Researcher: The target is bacterial D-glycero-beta-D-manno-heptose 1-phosphate adenylyltransferase.

Target sequence: MIALSWEIAITQSNKWKDTGNKIVFTNGCYDLVHRGHIDLLTKAKSKGDKLIVGLNSDRSVKQLKGNDRPIQNFEDRLIIINAINCVDMVVGFDEDTPDKIIKRLLPDVLVKGGDYSMNSIVGANTVISHGGSVEIIDLIPGKSTSSLIDHIFKLK

Starting minibinder: SRQAALEQYAKKIFPYMQGDDDAEEELSEEELPVAKKLADAYGAKKVDVSDFTDEEIAIGRRIYERLQ

Predicted structure:
């Protein structure tokens, strides 16, 4: 489902927790969705019962990646992420990091793609202090939005 | 100062590294370890220029300037 507000996302997440579901959270820009994204989200879902995806707003993506990004706007990225079978809810955030939305949702499992230390994972301390866990998932090498963009330019 | 510059690099790089897939899009094999080291130091609130080599500081500057 698409949660159009944090209040809707929090209410739904609490309903799932009240029925015994383990809540998984992960975030990203998800600009041009590729196989690496599908692999990460599928593995994240396997860590619990319901997967919530935090999606950077267009303003947040521009702050992180520059004015030429995102390639696809926030509404389109919401619809695309929501259509992925393993995603149970998608919710937007406007901040540069997911720190505030993680503090509001308090997921049981926080998933981060890549190889990061706990010090560099936003929300890790919040989740662990509430009895949850942090899962770090290796990314599929060579799958990226940049490689797709480069390939498209070479077709001309 | 070098300390202030390194803190500025870490402050920009940390939120960038929070993206699930974006670091591999834009960071080389040389750059990625330095970005992770800066993000780790920033997250620990312990960015200290003495923990970084001149090469690592130069790589951090290069990443920072590209993200501007």
């Amino acid at each position: 489902m698409i949660a159009l507000s944090w209040e809707i996302a929090i209410t739904q997440s609490n309903k799932w927790k009240d029925t015994g579901n383990k809540i998984v959270f992960t975030n990203g820009c998800y600009d041009l969705v590729h196989r690496g994204h599908i692999d990460l989200l599928t593995k994240a879902k396997s860590k619990g019962d319901k997967l919530i995806v935090g999606l950077n707003s267009d303003r947040s993506v521009k702050q992180l990646k520059g004015n030429d990004r995102p390639i696809q706007n926030f509404e389109d990225r919401l619809i695309i992420i929501n259509a992925i079978n393993c995603v149970d809810m998608v919710v937007g955030f406007d901040e540069d990091t997911p720190d505030k939305i993680i503090k509001r949702l308090l997921p049981d499992v926080l998933v981060k793609g890549g190889d990061y230390s706990m010090n560099s994972i936003v929300g890790a301390n919040t989740v662990i202090s509430h009895g949850g866990s942090v899962e770090i998932i290796d990314l599929i090498p060579g799958k990226s939005t940049s490689s797709l963009i480069d390939h498209i330019f070479k077709l001309k | 100062s070098r300390q202030a510059a390194l803190e500025q690099y870490a402050k920009k790089i940390f939120p960038y590294m929070q993206g699930d897939d974006d670091a591999e899009e834009e960071l080389s094999e040389e750059e990625l370890p330095v970005a992770k080291k800066l993000a780790d130091a920033y997250g620990a609130k312990k960015v200290d220029v003495s923990d970084f080599t001149d090469e690592e500081i130069a790589i951090g500057r290069r990443i920072y300037e590209r993200l501007q």

Modeller: Every structure and binding outcome here is a computed prediction, not a measurement.

Researcher: The first trial is Q18E. The binder's Q18, in helix 1, hydrogen-bonds to the backbone of target S120 and V122. What happens?

Modeller: It ranks worse than the start, which remains the incumbent. No reliable pose emerges, but glutamate lacks glutamine's donor group, and its charge is probably costly to bury.

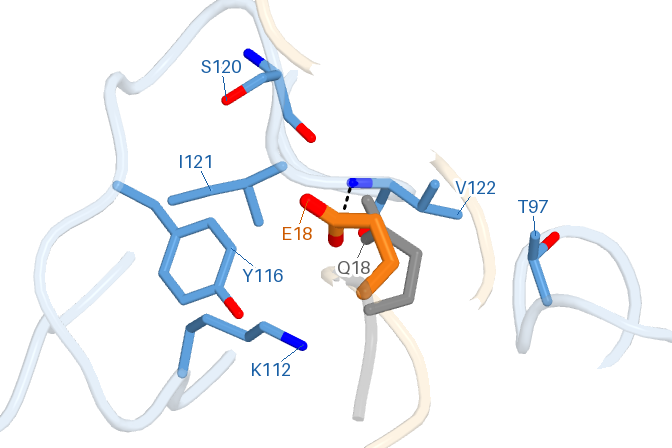
Q18E near target K112, S120 and V122, with the old side chain gray, the new one orange and target residues blue. Dashes in these pictures mark polar contacts in a single prediction; a bond that most other predictions lack is treated as absent in the text.

Researcher: What about P15A? That helix 1 proline rests against target D96.

Modeller: The ranking is about level, so proline stays. Alanine only grazes target L64, D96 and T97, suggesting that the ring's packing matters little.

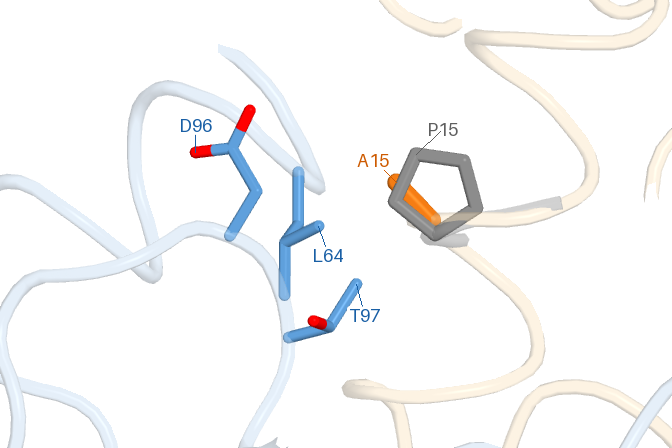
P15A beside target L64, D96 and T97.

Researcher: And G19S+E25N? The backbone of binder G19 bonds to target K112, while E25, in helix 2, lies against target S144.

Modeller: The pair ranks better and becomes the incumbent. Serine touches target L64 and bonds to the D96 backbone; asparagine bonds to the target backbone at I140 and K143. Short, neutral polar groups may suit these sites, though neither swap can be credited alone.

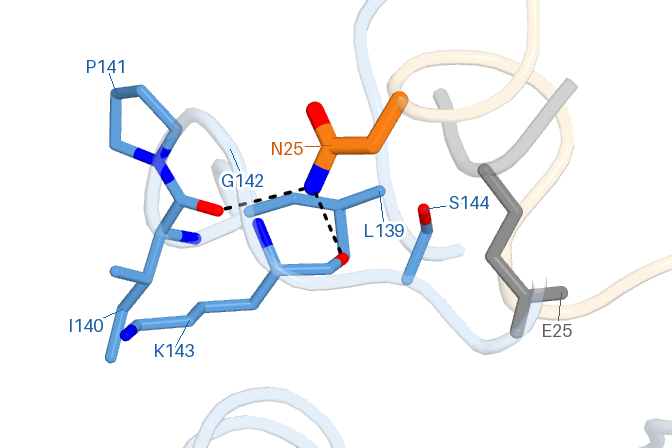
E25N near target I140, K143 and S144, with the old binder overlaid on the new pose.

Researcher: L67Y changes a helix 4 leucine that just brushes target Q63 through G66. Does it matter?

Modeller: The rank hardly moves, and leucine is kept. Tyrosine reaches target K65, apparently to little benefit.

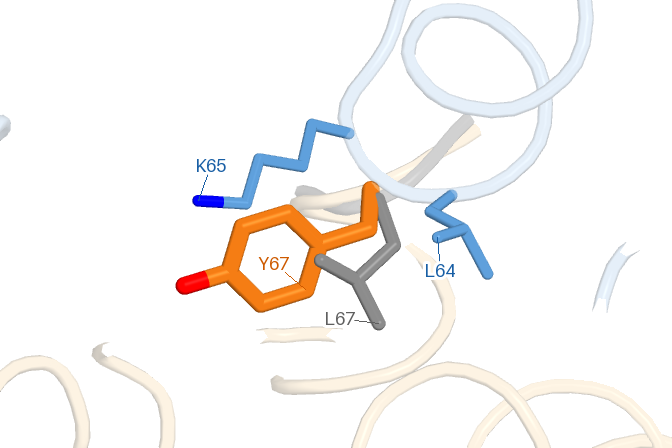
L67Y beside target L64 and K65.

Researcher: How does E24Q fare? This helix 2 glutamate touches target G114 and bonds to the D115 backbone.

Modeller: It ranks better and is carried forward. Glutamine keeps both contacts and adds packing against target D115 and Y116. Removing a negative charge beside that aspartate probably relieves repulsion.

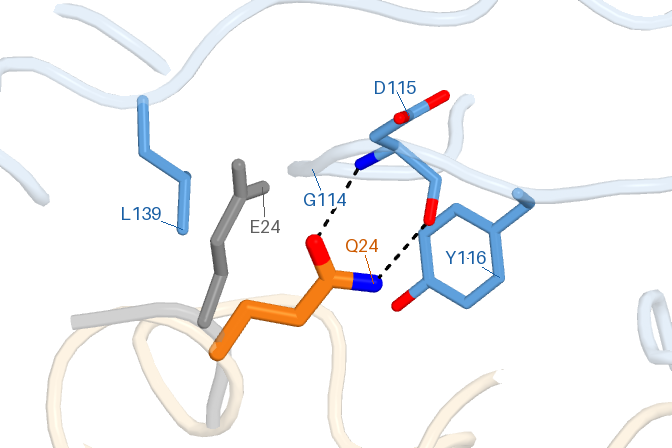
E24Q with target G114, D115 and Y116.

Researcher: What of L67M, at the leucine skimming target Q63 through G66?

Modeller: That ranks worse and is dropped. Methionine makes similarly faint contact, so the contacts don't explain the result.

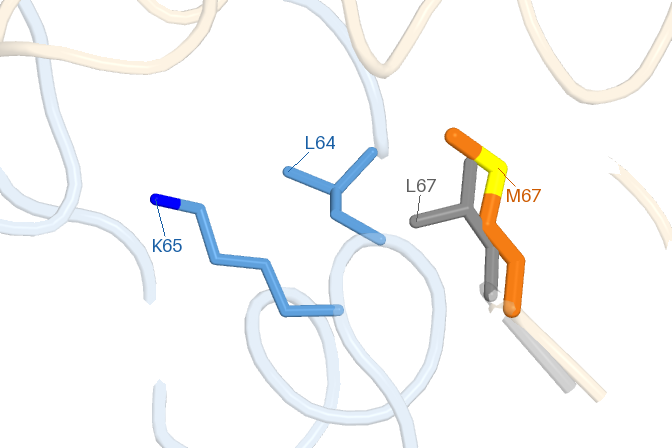
L67M near target L64 and K65.

Researcher: Next is D20L+D21G+D22G+Q68N. What do the old residues touch?

Modeller: The binder's loop residue D21 bonds to target H37 and the C29 and Y30 backbone. Binder D22 bonds to target H34, H37 and T145 and forms a salt bridge with K65. Binder D20 and Q68 make little contact. The variant ranks far worse and is discarded. Its pose is uncertain; losing those polar contacts and adding two flexible glycines may both hurt.

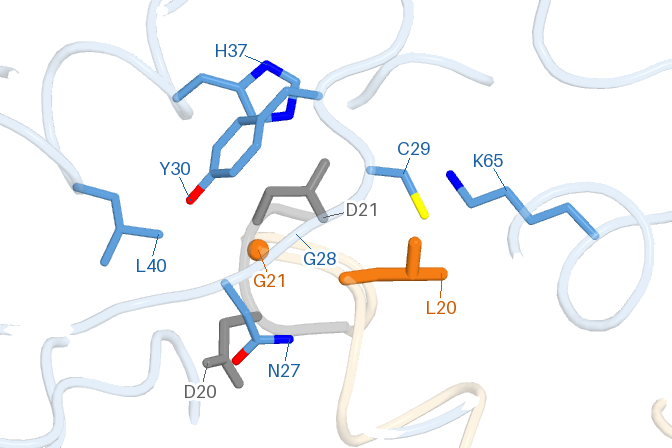
D20L+D21G near target C29, Y30 and H37.

Researcher: And Q18L, replacing the amide that bonds to the backbone of target S120 and V122?

Modeller: Leucine ranks worse, so glutamine stays. It still sits against target V122 but cannot make those side-chain hydrogen bonds. Hydrophobic packing alone seems insufficient here.

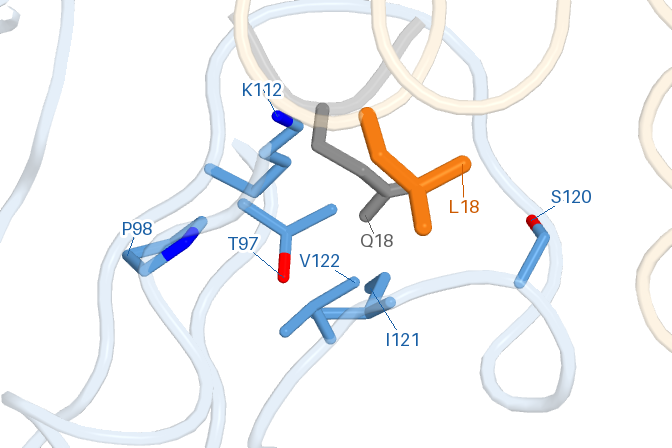
Q18L among target T97, S120 and V122.

Researcher: R66H alters a helix 4 arginine that scarcely reaches target K65. What follows?

Modeller: It ranks worse, leaving the incumbent in place. Histidine is just as marginal to the interface, which offers no explanation.

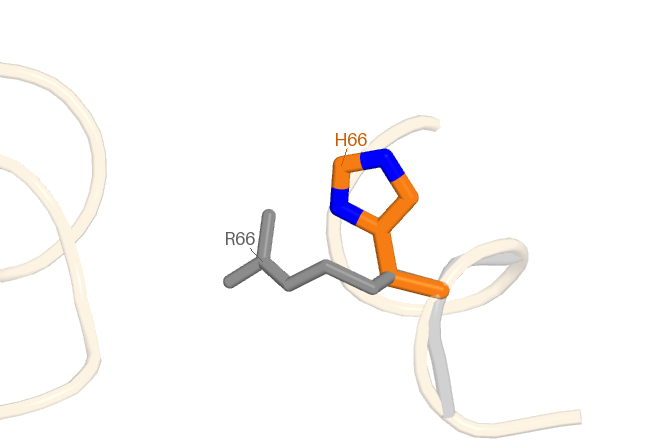
R66H, with no target residue near enough to draw.

Researcher: How about F14T+P15D+D20H+Q24Y? Phenylalanine touches target V122, proline L64 and D96, and glutamine G114 through Y116; aspartate grazes target N27 and Y116.

Modeller: Together they rank far worse, and none is kept. Threonine has no stable contact, and the new aspartate sits near the like-charged target D96. Those changes may outweigh histidine's new bonds to target K112 and Y116. Tyrosine preserves glutamine's contacts.

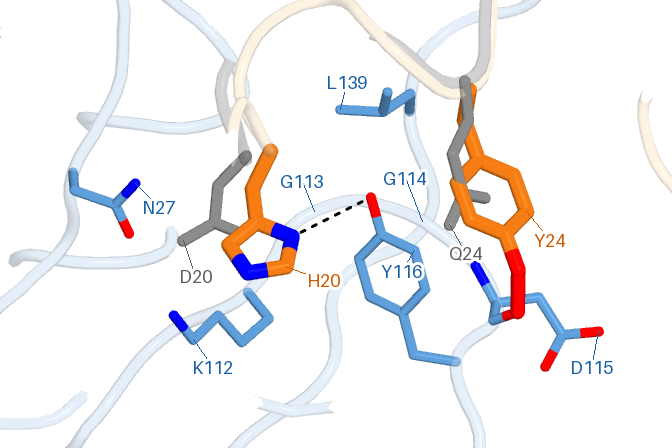
D20H+Q24Y with target K112, D115 and Y116.

Researcher: What does N25H do? The asparagine touches target L139 and bonds to the I140 and K143 backbone.

Modeller: The design ranks worse, so asparagine remains. Histidine retains the bond to target K143 but loses the one to I140, suggesting that the small amide bridges them more easily.

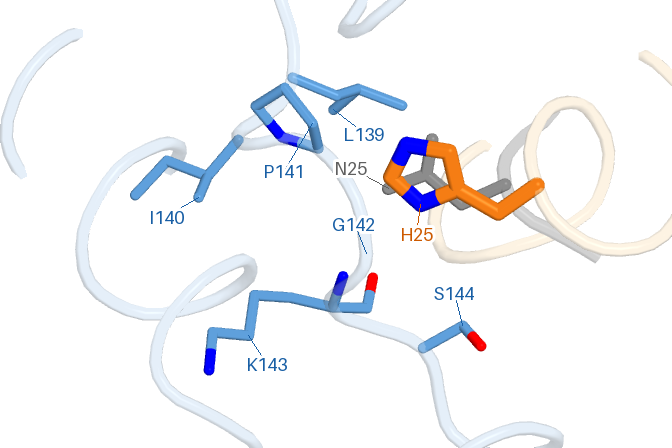
N25H along target L139 through S144.

Researcher: And Y16S+S19N? Binder Y16 leans on target K65, while binder S19 now only skirts target N27 through C29.

Modeller: This ranks far worse and is set aside. The new serine loses the packing against target K65, and asparagine gains no firm contact. Either the missing aromatic ring or extra bulk at position 19 could be responsible.

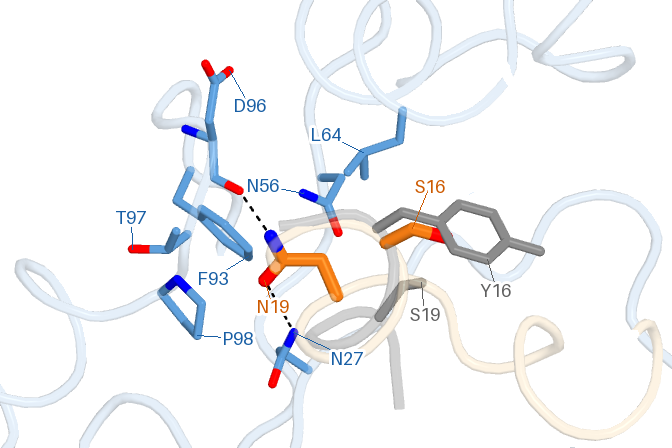
Y16S+S19N near target N27, N56 and L64.

Researcher: Consider P15A+Y16W+Q18N+D21P. On the target, proline touches L64 and D96, tyrosine touches K65, glutamine bonds to S120 and V122, and aspartate bonds to C29, Y30 and H37.

Modeller: The combination ranks better, and all four swaps enter the incumbent. Asparagine keeps the bonds to the target's S120 and V122 backbone, while alanine and tryptophan make only light contact. Binder P21 gives up aspartate's hydrogen bonds but still rests on target G28 and Y30. It may usefully stiffen the loop, though its contribution isn't isolated.

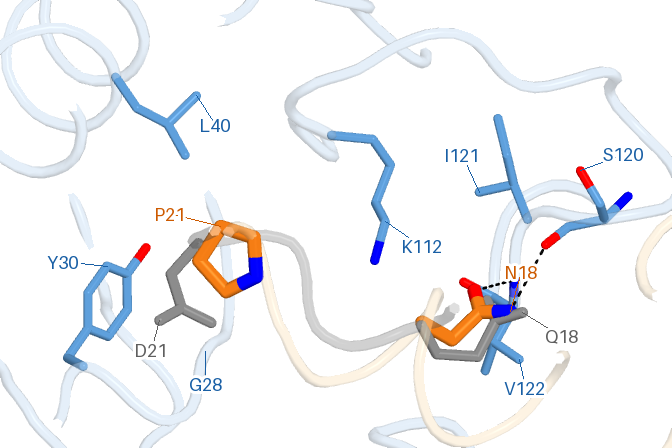
Q18N+D21P with target G28, Y30, S120 and V122.

Researcher: What about A15I+W16Y+N18H+Q24E? Alanine and tryptophan brush target L64, asparagine bonds to target S120 and V122, and glutamine lies along target G114 through Y116.

Modeller: The incumbent holds, as this ranks far worse. Isoleucine and tyrosine gain packing, but histidine loses asparagine's side-chain bonds, and glutamate returns a negative charge beside target D115. Those two changes are plausible causes, given the earlier single swaps.

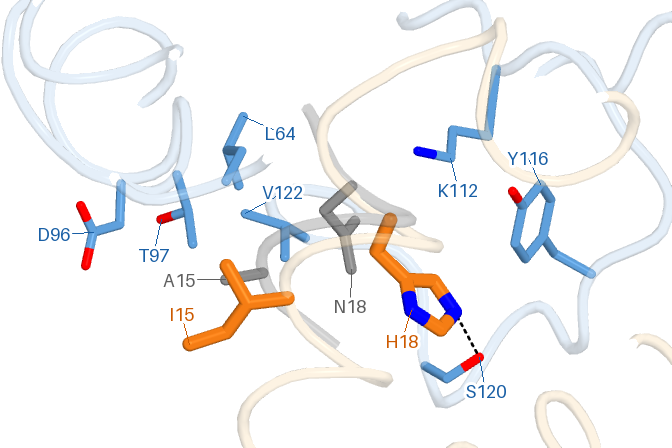
A15I+N18H near target D96, T97, S120 and V122.

Researcher: And F14L+N18W+D40E+A44T? Binder F14 and N18 both contact target S120 and V122. In helix 3, aspartate bonds to target S117 and N119, and alanine grazes N119.

Modeller: It ranks far worse and is not adopted. There is no dependable pose to interpret. Tryptophan may be too bulky for position 18, but the other swaps could contribute.

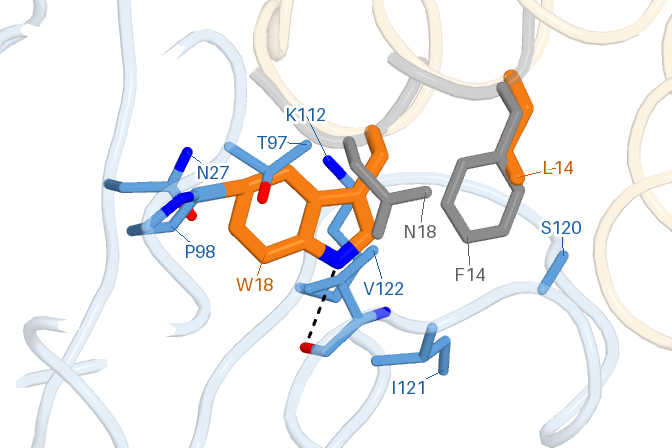
F14L+N18W near target T97, S120 and V122.

Researcher: How does N18Q+S19Q+P21D+N25E compare? The asparagines bond to target S120, V122, I140 and K143, serine bonds to target C29 and D96, and proline touches target G28 and Y30.

Modeller: This set ranks far worse, so the incumbent stands. Binder Q18 keeps its site's bonds, and D21 regains its former ones. Binder Q19 reaches target N56 but loses C29, while binder E25 trades target I140 and K143 for G142. Added bulk and charge may disturb the fit despite the new bonds.

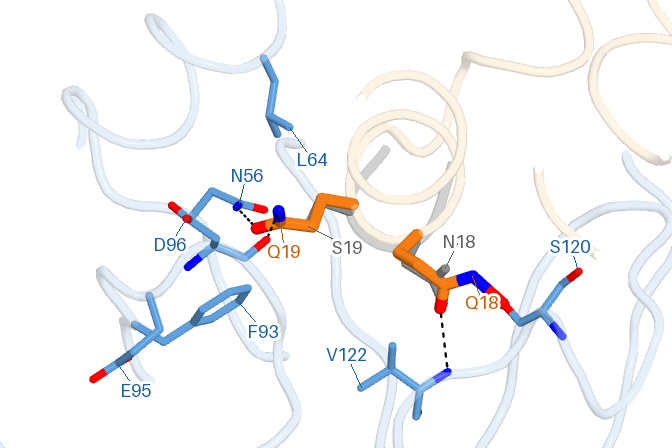
N18Q+S19Q with target N56, D96, S120 and V122.

Researcher: Which design is best overall?

Modeller: The one carrying P15A+Y16W+Q18N+G19S+D21P+E24Q+E25N. It ranks far better than the start, and its interface is confidently predicted.

Final sequence: SRQAALEQYAKKIFAWMNSDPDAQNELSEEELPVAKKLADAYGAKKVDVSDFTDEEIAIGRRIYERLQ

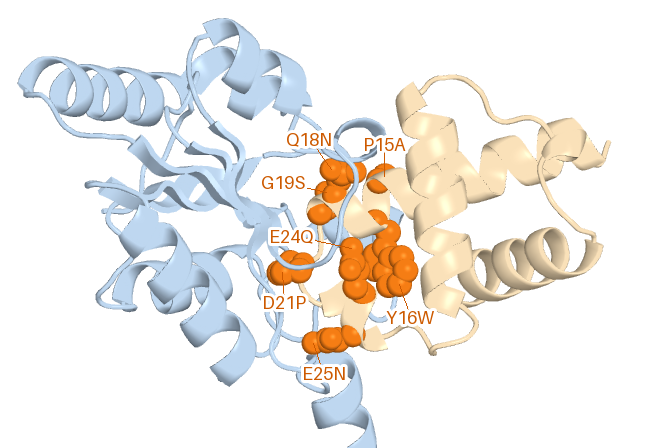
The final complex, with the target pale blue, the binder pale orange and side chains that differ from the start as orange spheres.

Researcher: What does this target want from a binder?

Modeller: The predictions most clearly favor neutral amides at three binder positions: asparagine or glutamine at 18 for the backbone of target S120 and V122, glutamine at 24 beside target D115, and asparagine at 25 bridging target I140 and K143.

With evidence only from combined swaps, they also favor phenylalanine at 14 against target V122, an aromatic at 16, a small serine at 19 and proline at 21 against target Y30. The modelled interface also uses aspartate at 22 for target H34 and H37, and at 40 for target S117 and N119.

They disfavor glutamate or leucine at 18, glutamate at 24 and histidine at 25, and probably bulky rings at 18 and larger side chains at 19. Extra contacts alone do not ensure stronger predicted binding.